Design review of a minibinder against an Actinomycetes RES domain-containing protein

Target, the RES domain-containing protein: MPAELALLTAPSPLWRVERIDPALRFSQLNPVDVMNERAGNWFDIPGAGVLYGATTPEGGFAETLAGFRPKASMIGAFSQIETDRVGPGEVPASWLTTRRLREFEVTGSLPFVDLEATATHTYLTREAASVLRHQELENLDVADVRGPSRLLTRGIASWLYSRTDEHGQPLCAGIRYVSRLGDFECWAIFDGTPVELRATHDLQITDRALRAVLDLFGMAIC

Starting binder, 84 residues: MKEYEFRIVLEDNKWVLRDKDGDEVSDDRFLKKLAESVSEDKGKDKEELKEALKKAYKYLKEFFDDYEVKLNLDDLIIEIKRKR

The predicted pose of the binder on its target:
Amino acid sequence: MPAELALLTAPSPLWRVERIDPALRFSQLNPVDVMNERAGNWFDIPGAGVLYGATTPEGGFAETLAGFRPKASMIGAFSQIETDRVGPGEVPASWLTTRRLREFEVTGSLPFVDLEATATHTYLTREAASVLRHQELENLDVADVRGPSRLLTRGIASWLYSRTDEHGQPLCAGIRYVSRLGDFECWAIFDGTPVELRATHDLQITDRALRAVLDLFGMAIC
Amino acid sequence: MKEYEFRIVLEDNKWVLRDKDGDEVSDDRFLKKLAESVSEDKGKDKEELKEALKKAYKYLKEFFDDYEVKLNLDDLIIEIKRKR
């Protein structure tokens, strides 16, 4: 039998670090940015919203703190320049006061697509060939789905979001993937999928998950 | 009518997905959300609306084999027909 999509249920809870209001916001990609590689998150869909969560608080922190990581281009420049501003790997203390850690659950019954699975890659190569051709790919593997092309991941997300089963129901609730930042399991949740906020946690400088990520990326709160 | 199944059209300052009978369509959630995202309720710049519509058209035309699409910028309409 031909490979089918690898489908699974989202784990509970999922974790997300986000600004205080609104909670669990599904982010949208503006249609004017649909061909812009630098716009939006990896699985954002033009028009529809996508909510991102991780299976650990560490994943939530990693995804939101990554922009503060020391960059090779800045490390050389920083060492040559007298500075009185935030340096490489320094996170402003205000970051903590403007964000919260959300604990939430997917409550709908639709399955998620495992984009890490070979069966999913084989299925998409067969059934979503146009998405691959637009990116000049003959087939799909882990290097592609974790690669630098937002047009590929956006195309996959858009294609999956648009699919219905034989009864006219949406095919899936979203996508399971692995973060490009490390071994963090992440879930992109499509617009219309019911979710429920379970808890909101203030961020503390002493949070173990926060400290673990800061150490991992060589960062400090200043 | 025979040339399209759906249209993204501007009505009362909102983009709406309509079928060939003029009924609002909700059974293609991707097309519905795409149409809605072209909209802005207040303070809309007509040139921004045209740019968003052109980008939506290009995305549908270039990324998917599923749709045959035709853009009418003068009337601000995308006509859509499913190939499957």

The site combined the target's loops around Pro31 and Pro46 with its helices around His134 and Ser158. Binder Phe30, in helix 1, lay against target Ile45, Ser158, Tyr161 and Ser162. Binder Tyr59, Phe63 and Phe64, in helix 2 and the following loop, extended this aromatic patch, and salt bridges bordered it. All structures and outcomes described here were computed rather than measured.

The first mutant, Lys55→Leu + Tyr59→Gln, was predicted to be severely impaired relative to the starting design. Binder Lys55 had touched target Pro31 and Val32, while Tyr59 had lain against target Val34, Met35 and Pro46 and hydrogen-bonded to Ser158 and the Arg154 backbone. No reliable binding mode remained. Glutamine probably could not replace the ring's broad surface, although either change could have been responsible.

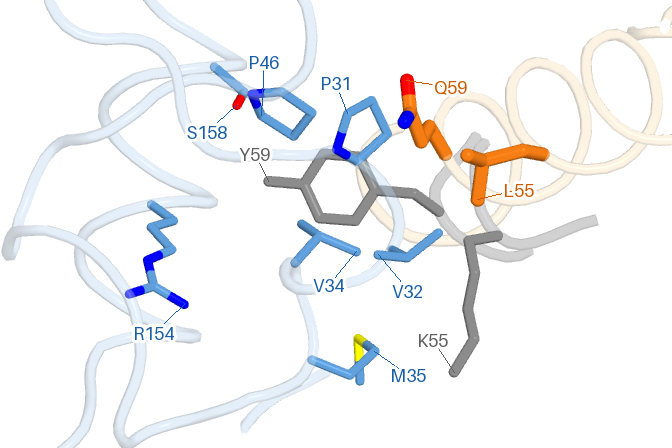
Lys55→Leu + Tyr59→Gln, with old side chains gray, new ones orange, and target residues including Pro31, Met35 and Ser158 blue. Only one of the repeated predictions is pictured each time, with dashes for its possible hydrogen bonds; the discussion ignores those that don't recur across predictions.

Lys55→Phe + Phe63→Leu was modelled as strongly affinity-lowering. Binder Phe63 had nestled among target Met35, His134, Leu151 and Gly155, and the mutant could not be placed with confidence. Leucine may have underfilled that largely nonpolar patch, or the new ring at 55 may have fitted poorly beside target Val32.

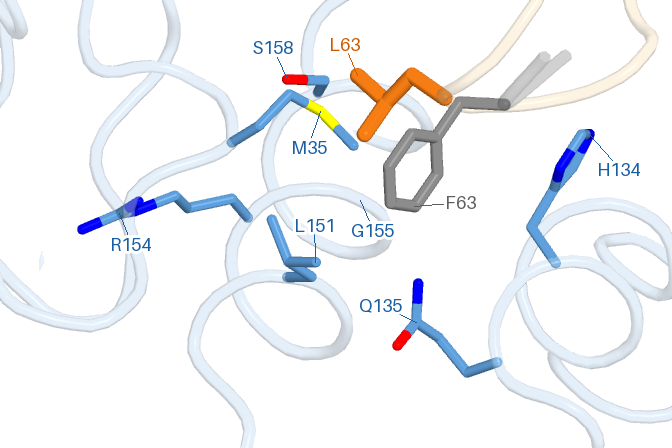
Phe63→Leu among target Met35, His134, Leu151 and Gly155.

Prediction placed Ser37→Ala + Asp65→Pro far below the current lead, still the starting design. Binder Ser37 had touched target Pro31 and Gly47, while Asp65 had paired with target Arg133 and hydrogen-bonded through its backbone to Ser130. The complex became uncertain, plausibly because proline removed the charge and constrained the loop.

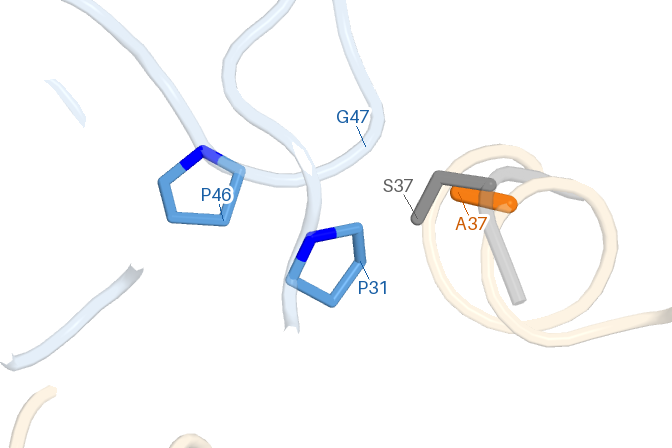
Ser37→Ala beside target Pro31, Pro46 and Gly47.

The computed affinity of Phe63→Val + Phe64→Ala was much lower than that of the current lead. These neighbouring binder rings had covered target Leu151, Gly155, Ser158 and Trp159 along one helix. Shrinking both presumably removed too much hydrophobic surface, and no convincing complex emerged.

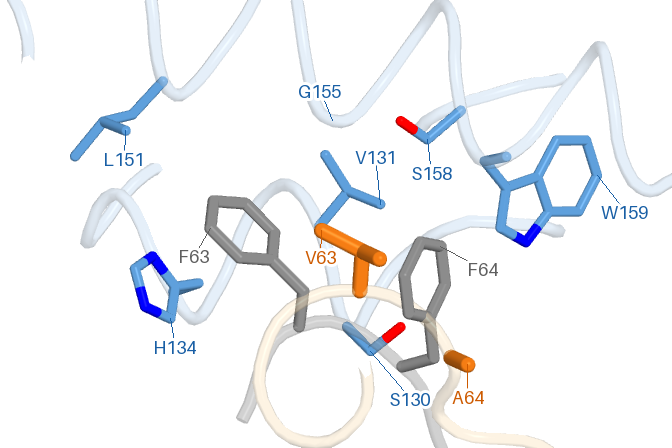
Phe63→Val + Phe64→Ala, overlaid on the earlier pose, near target His134, Gly155 and Trp159.

Phe30→Asn + Tyr59→Trp was a large predicted setback. It put a small polar amide where binder Phe30 had met target Tyr161, and a bulkier ring in place of the tyrosine that had hydrogen-bonded to target Ser158. Either could have been costly, and there was no dependable structure to distinguish them.

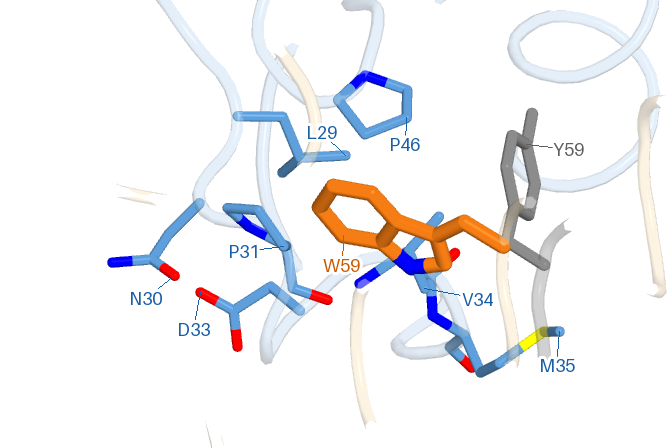
Tyr59→Trp, overlaid on the earlier pose, near target Val34, Met35 and Pro46.

Phe30→His + Asp66→Ala looked, in the model, like a much worse binder than the current lead. Histidine kept a ring at the position facing target Tyr161 but made it more polar, while alanine removed binder Asp66's salt bridge to target Arg163. Both may have contributed to the loss of a well-defined complex.

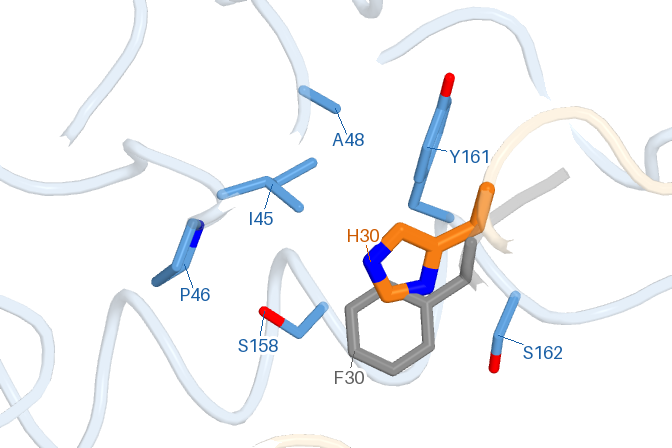
Phe30→His beside target Ile45, Ser158, Tyr161 and Ser162.

For Ser37→Gly + Asp41→His, the predicted verdict was a greatly improved binder. Binder Gly37 only grazed target Pro31 and Gly47, where serine had rested, while His41 reached target Val32 from a position that had made no stable contact. Target Pro31 also exchanged binder Lys55 for Leu34 as a partner. Helix 1 may have settled more snugly against this nonpolar loop, but neither change was tested alone. Both were carried forward as the current lead.

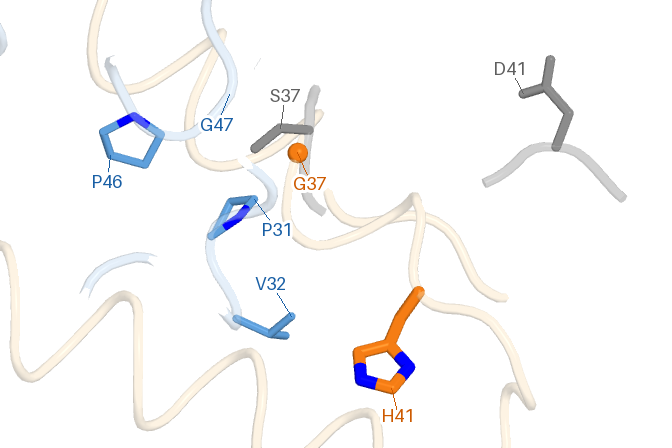
Ser37→Gly + Asp41→His beside target Pro31, Val32, Pro46 and Gly47.

Ala52→Ser + Arg84→Phe was predicted to lower affinity relative to this new lead. Binder position 52 merely brushed target Val32 before and after. The binder's terminal Arg84 had hydrogen-bonded to target Thr164 and the Asp165 backbone, whereas phenylalanine found no lasting partner, which may explain the decline. Binder Glu62 and Phe63 also lost their packing against target His134 and Val131, respectively.

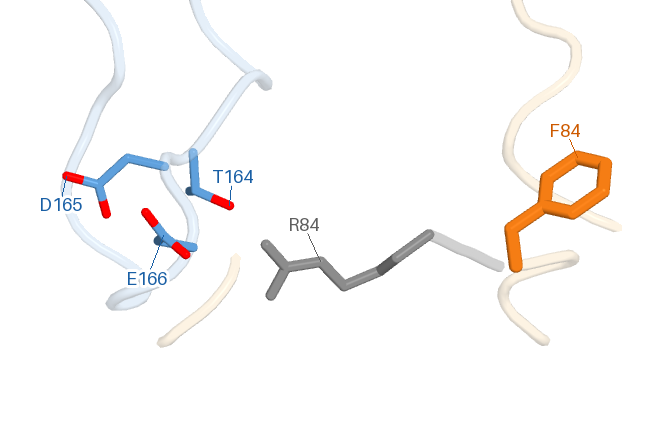
Arg84→Phe near target Thr164, Asp165 and Glu166.

The calculation put Phe30→Arg + Val38→Ile far below the current lead. Binder Phe30 had lain against target Ile45 and Tyr161, and Val38 against target Pro31, but the mutant had no trustworthy placement. A charge in the hydrophobic patch was a likely cause, though the larger isoleucine could also have interfered.

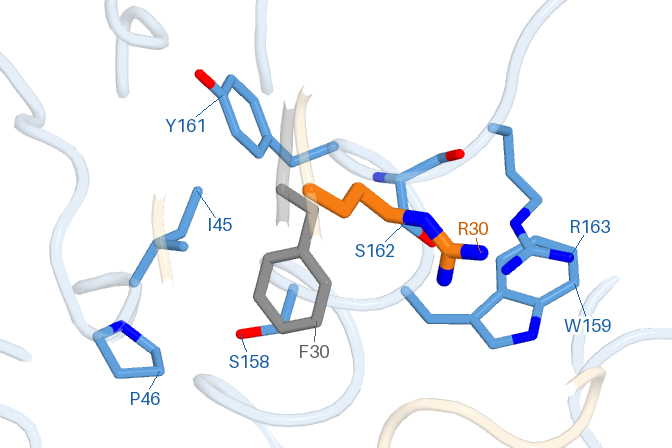
Phe30→Arg, overlaid on the earlier pose, near target Ile45, Tyr161 and Arg163.

The expected affinity of Glu62→Thr + Asp65→Leu was much lower than the current lead's. Binder Thr62 still touched target His134, hydrogen-bonding through its backbone instead of its side chain. Binder Leu65 stayed against target Ser130 but could not keep the salt bridge to Arg133, and binder Lys58 left target Met35. The lost charge pair may have been part of the cost.

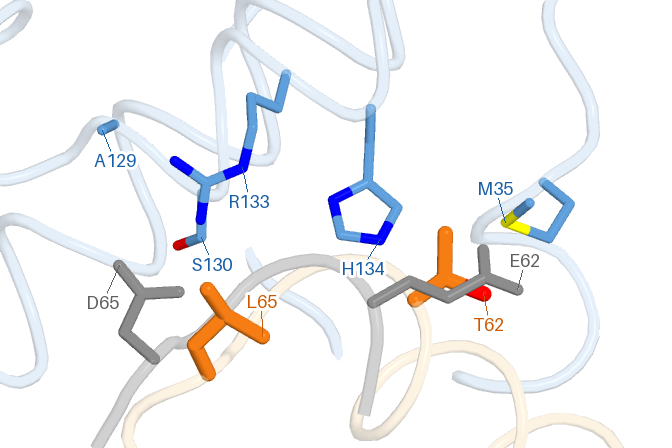
Glu62→Thr + Asp65→Leu beside target Ser130, Arg133 and His134.

Arg29→Gln + Phe64→Tyr amounted to a major setback in the predictions. Binder Arg29 had stretched across target Tyr161 and Pro170, hydrogen-bonding to the Tyr161 backbone, and Phe64 had rested on target Ser158 and Trp159. The mutant's binding mode was unresolved. Glutamine may have lacked the reach, or the added hydroxyl may have been hard to bury.

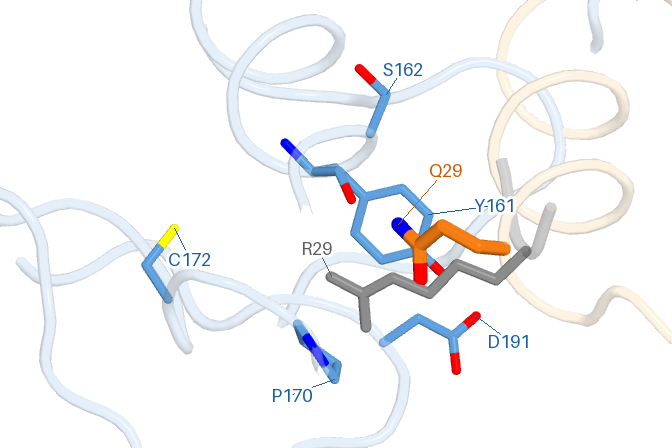
Arg29→Gln, overlaid on the earlier pose, near target Tyr161, Pro170 and Cys172.

As modelled, Phe30→Tyr + Arg84→Ala looked far weaker than the current lead. It added a hydroxyl to the binder ring facing target Ser158 and Tyr161, and removed the side chain that had bonded to target Thr164 and Asp165. No credible complex resulted. As with asparagine, histidine and arginine, polarity at binder position 30 seemed unwelcome, although each had come with another change.

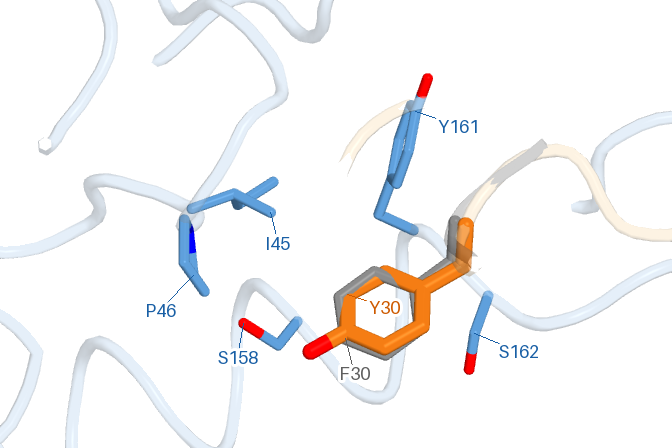
Phe30→Tyr beside target Ile45, Pro46, Ser158 and Tyr161.

The computed verdict on Phe64→Leu + Tyr67→Phe was a heavily impaired binder. Binder Leu64 still touched target Ser158 and Trp159, and strand position 67 lost only a glancing contact with target Ser162. Farther away, binder Lys58 and Tyr59 parted from target Met35, and Glu62 lost its hydrogen bond to target His134, suggesting that helix 2 had shifted.

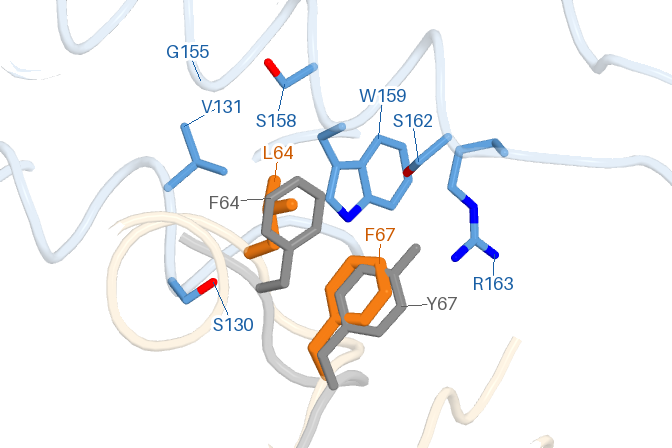
Phe64→Leu + Tyr67→Phe near target Ser158, Trp159 and Ser162.

Ala52→Glu + Glu62→Arg was predicted to be sharply affinity-lowering. Binder Glu52 met target Val32 more fully than alanine had, and Arg62 still touched and hydrogen-bonded to target His134, although binder Lys58 again left target Met35. These contacts did not readily explain so large a drop.

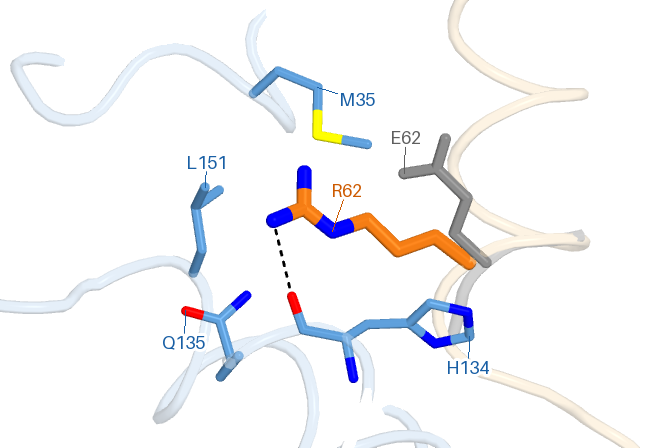
Glu62→Arg beside target Met35, His134 and Gln135.

Modelling ranked Phe30→Met + Glu62→Tyr far beneath the current lead. Binder Met30 kept target Tyr161 and Ser162 but lost Ile45 and Ser158. Binder Tyr62 reached target Met35 as well as His134, yet binder Lys58 and Tyr59 lost that methionine, and Leu34 lost target Pro46. The new ring may have gained its contact at its neighbours' expense.

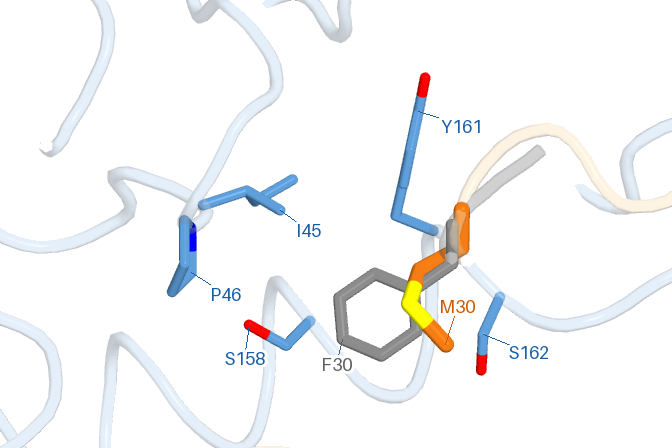
Phe30→Met beside target Ile45, Ser158, Tyr161 and Ser162.

The predicted affinity of Phe30→Leu + Glu62→Met was higher than that of the current lead. Binder Leu30 gave up target Ile45 but kept Ser158, Tyr161 and Ser162. Binder Met62 lost glutamate's hydrogen bond and lay against both target His134 and Met35. Binder Tyr59 and Phe63 left that methionine, and Tyr59 lost its bond to the target Arg154 backbone. Binder Arg84 gained a hydrogen bond to the target Ser162 backbone and came against Arg163, despite their like charges. Nonpolar side chains of suitable shape may have fitted both sites, but their separate contributions remained unknown. Both changes were kept.

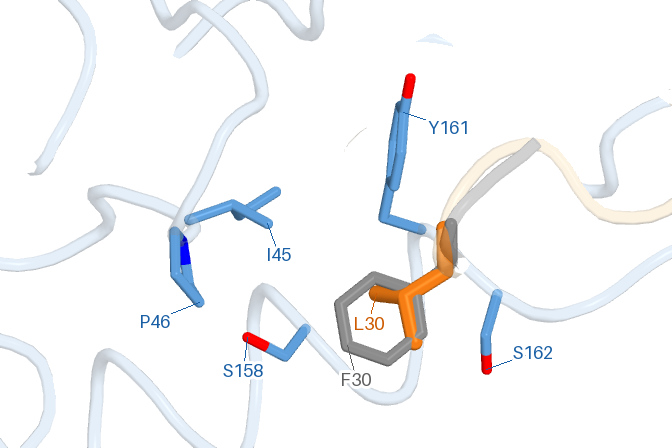
Phe30→Leu beside target Ile45, Ser158, Tyr161 and Ser162.

The best design therefore carried Phe30→Leu + Ser37→Gly + Asp41→His + Glu62→Met. It was predicted to bind far better than the start, with a confidently modelled interface in which binder His41 also hydrogen-bonded to target Asn30.

Final binder: MKEYEFRIVLEDNKWVLRDKDGDEVSDDRLLKKLAEGVSEHKGKDKEELKEALKKAYKYLKMFFDDYEVKLNLDDLIIEIKRKR

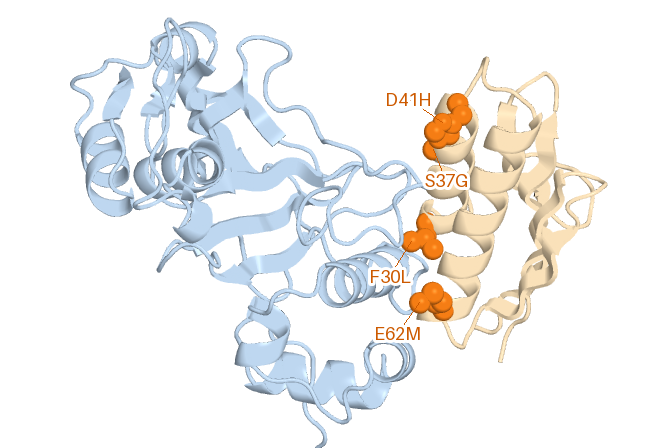
The whole final complex, with the target pale blue, the binder pale orange and side chains that differ from the start as orange spheres.

Overall, the predictions favoured a hydrophobic centre over the target helix around Ser158: leucine or phenylalanine at binder position 30, tyrosine at 59 and phenylalanines at 63 and 64. Facing the target's Asn30 to Val32 loop, they favoured binder Gly37 together with His41. Methionine at binder position 62, paired with Leu30, suited target Met35 and His134. At the rim, the best design kept binder Arg29 against target Tyr161, and binder Lys33, Asp65 and Asp66 paired with target Asp191, Arg133 and Arg163, respectively.

Because changes always came in pairs, preferences at single positions remained inferences. With that limit, the predictions argued against polar or charged side chains at binder position 30, shrinking the rings at 59, 63 or 64, and removing the acids at 65 and 66. They also favoured keeping binder Lys58 against target Met35, a contact missing from every mutant that retained a defined complex yet fell far behind.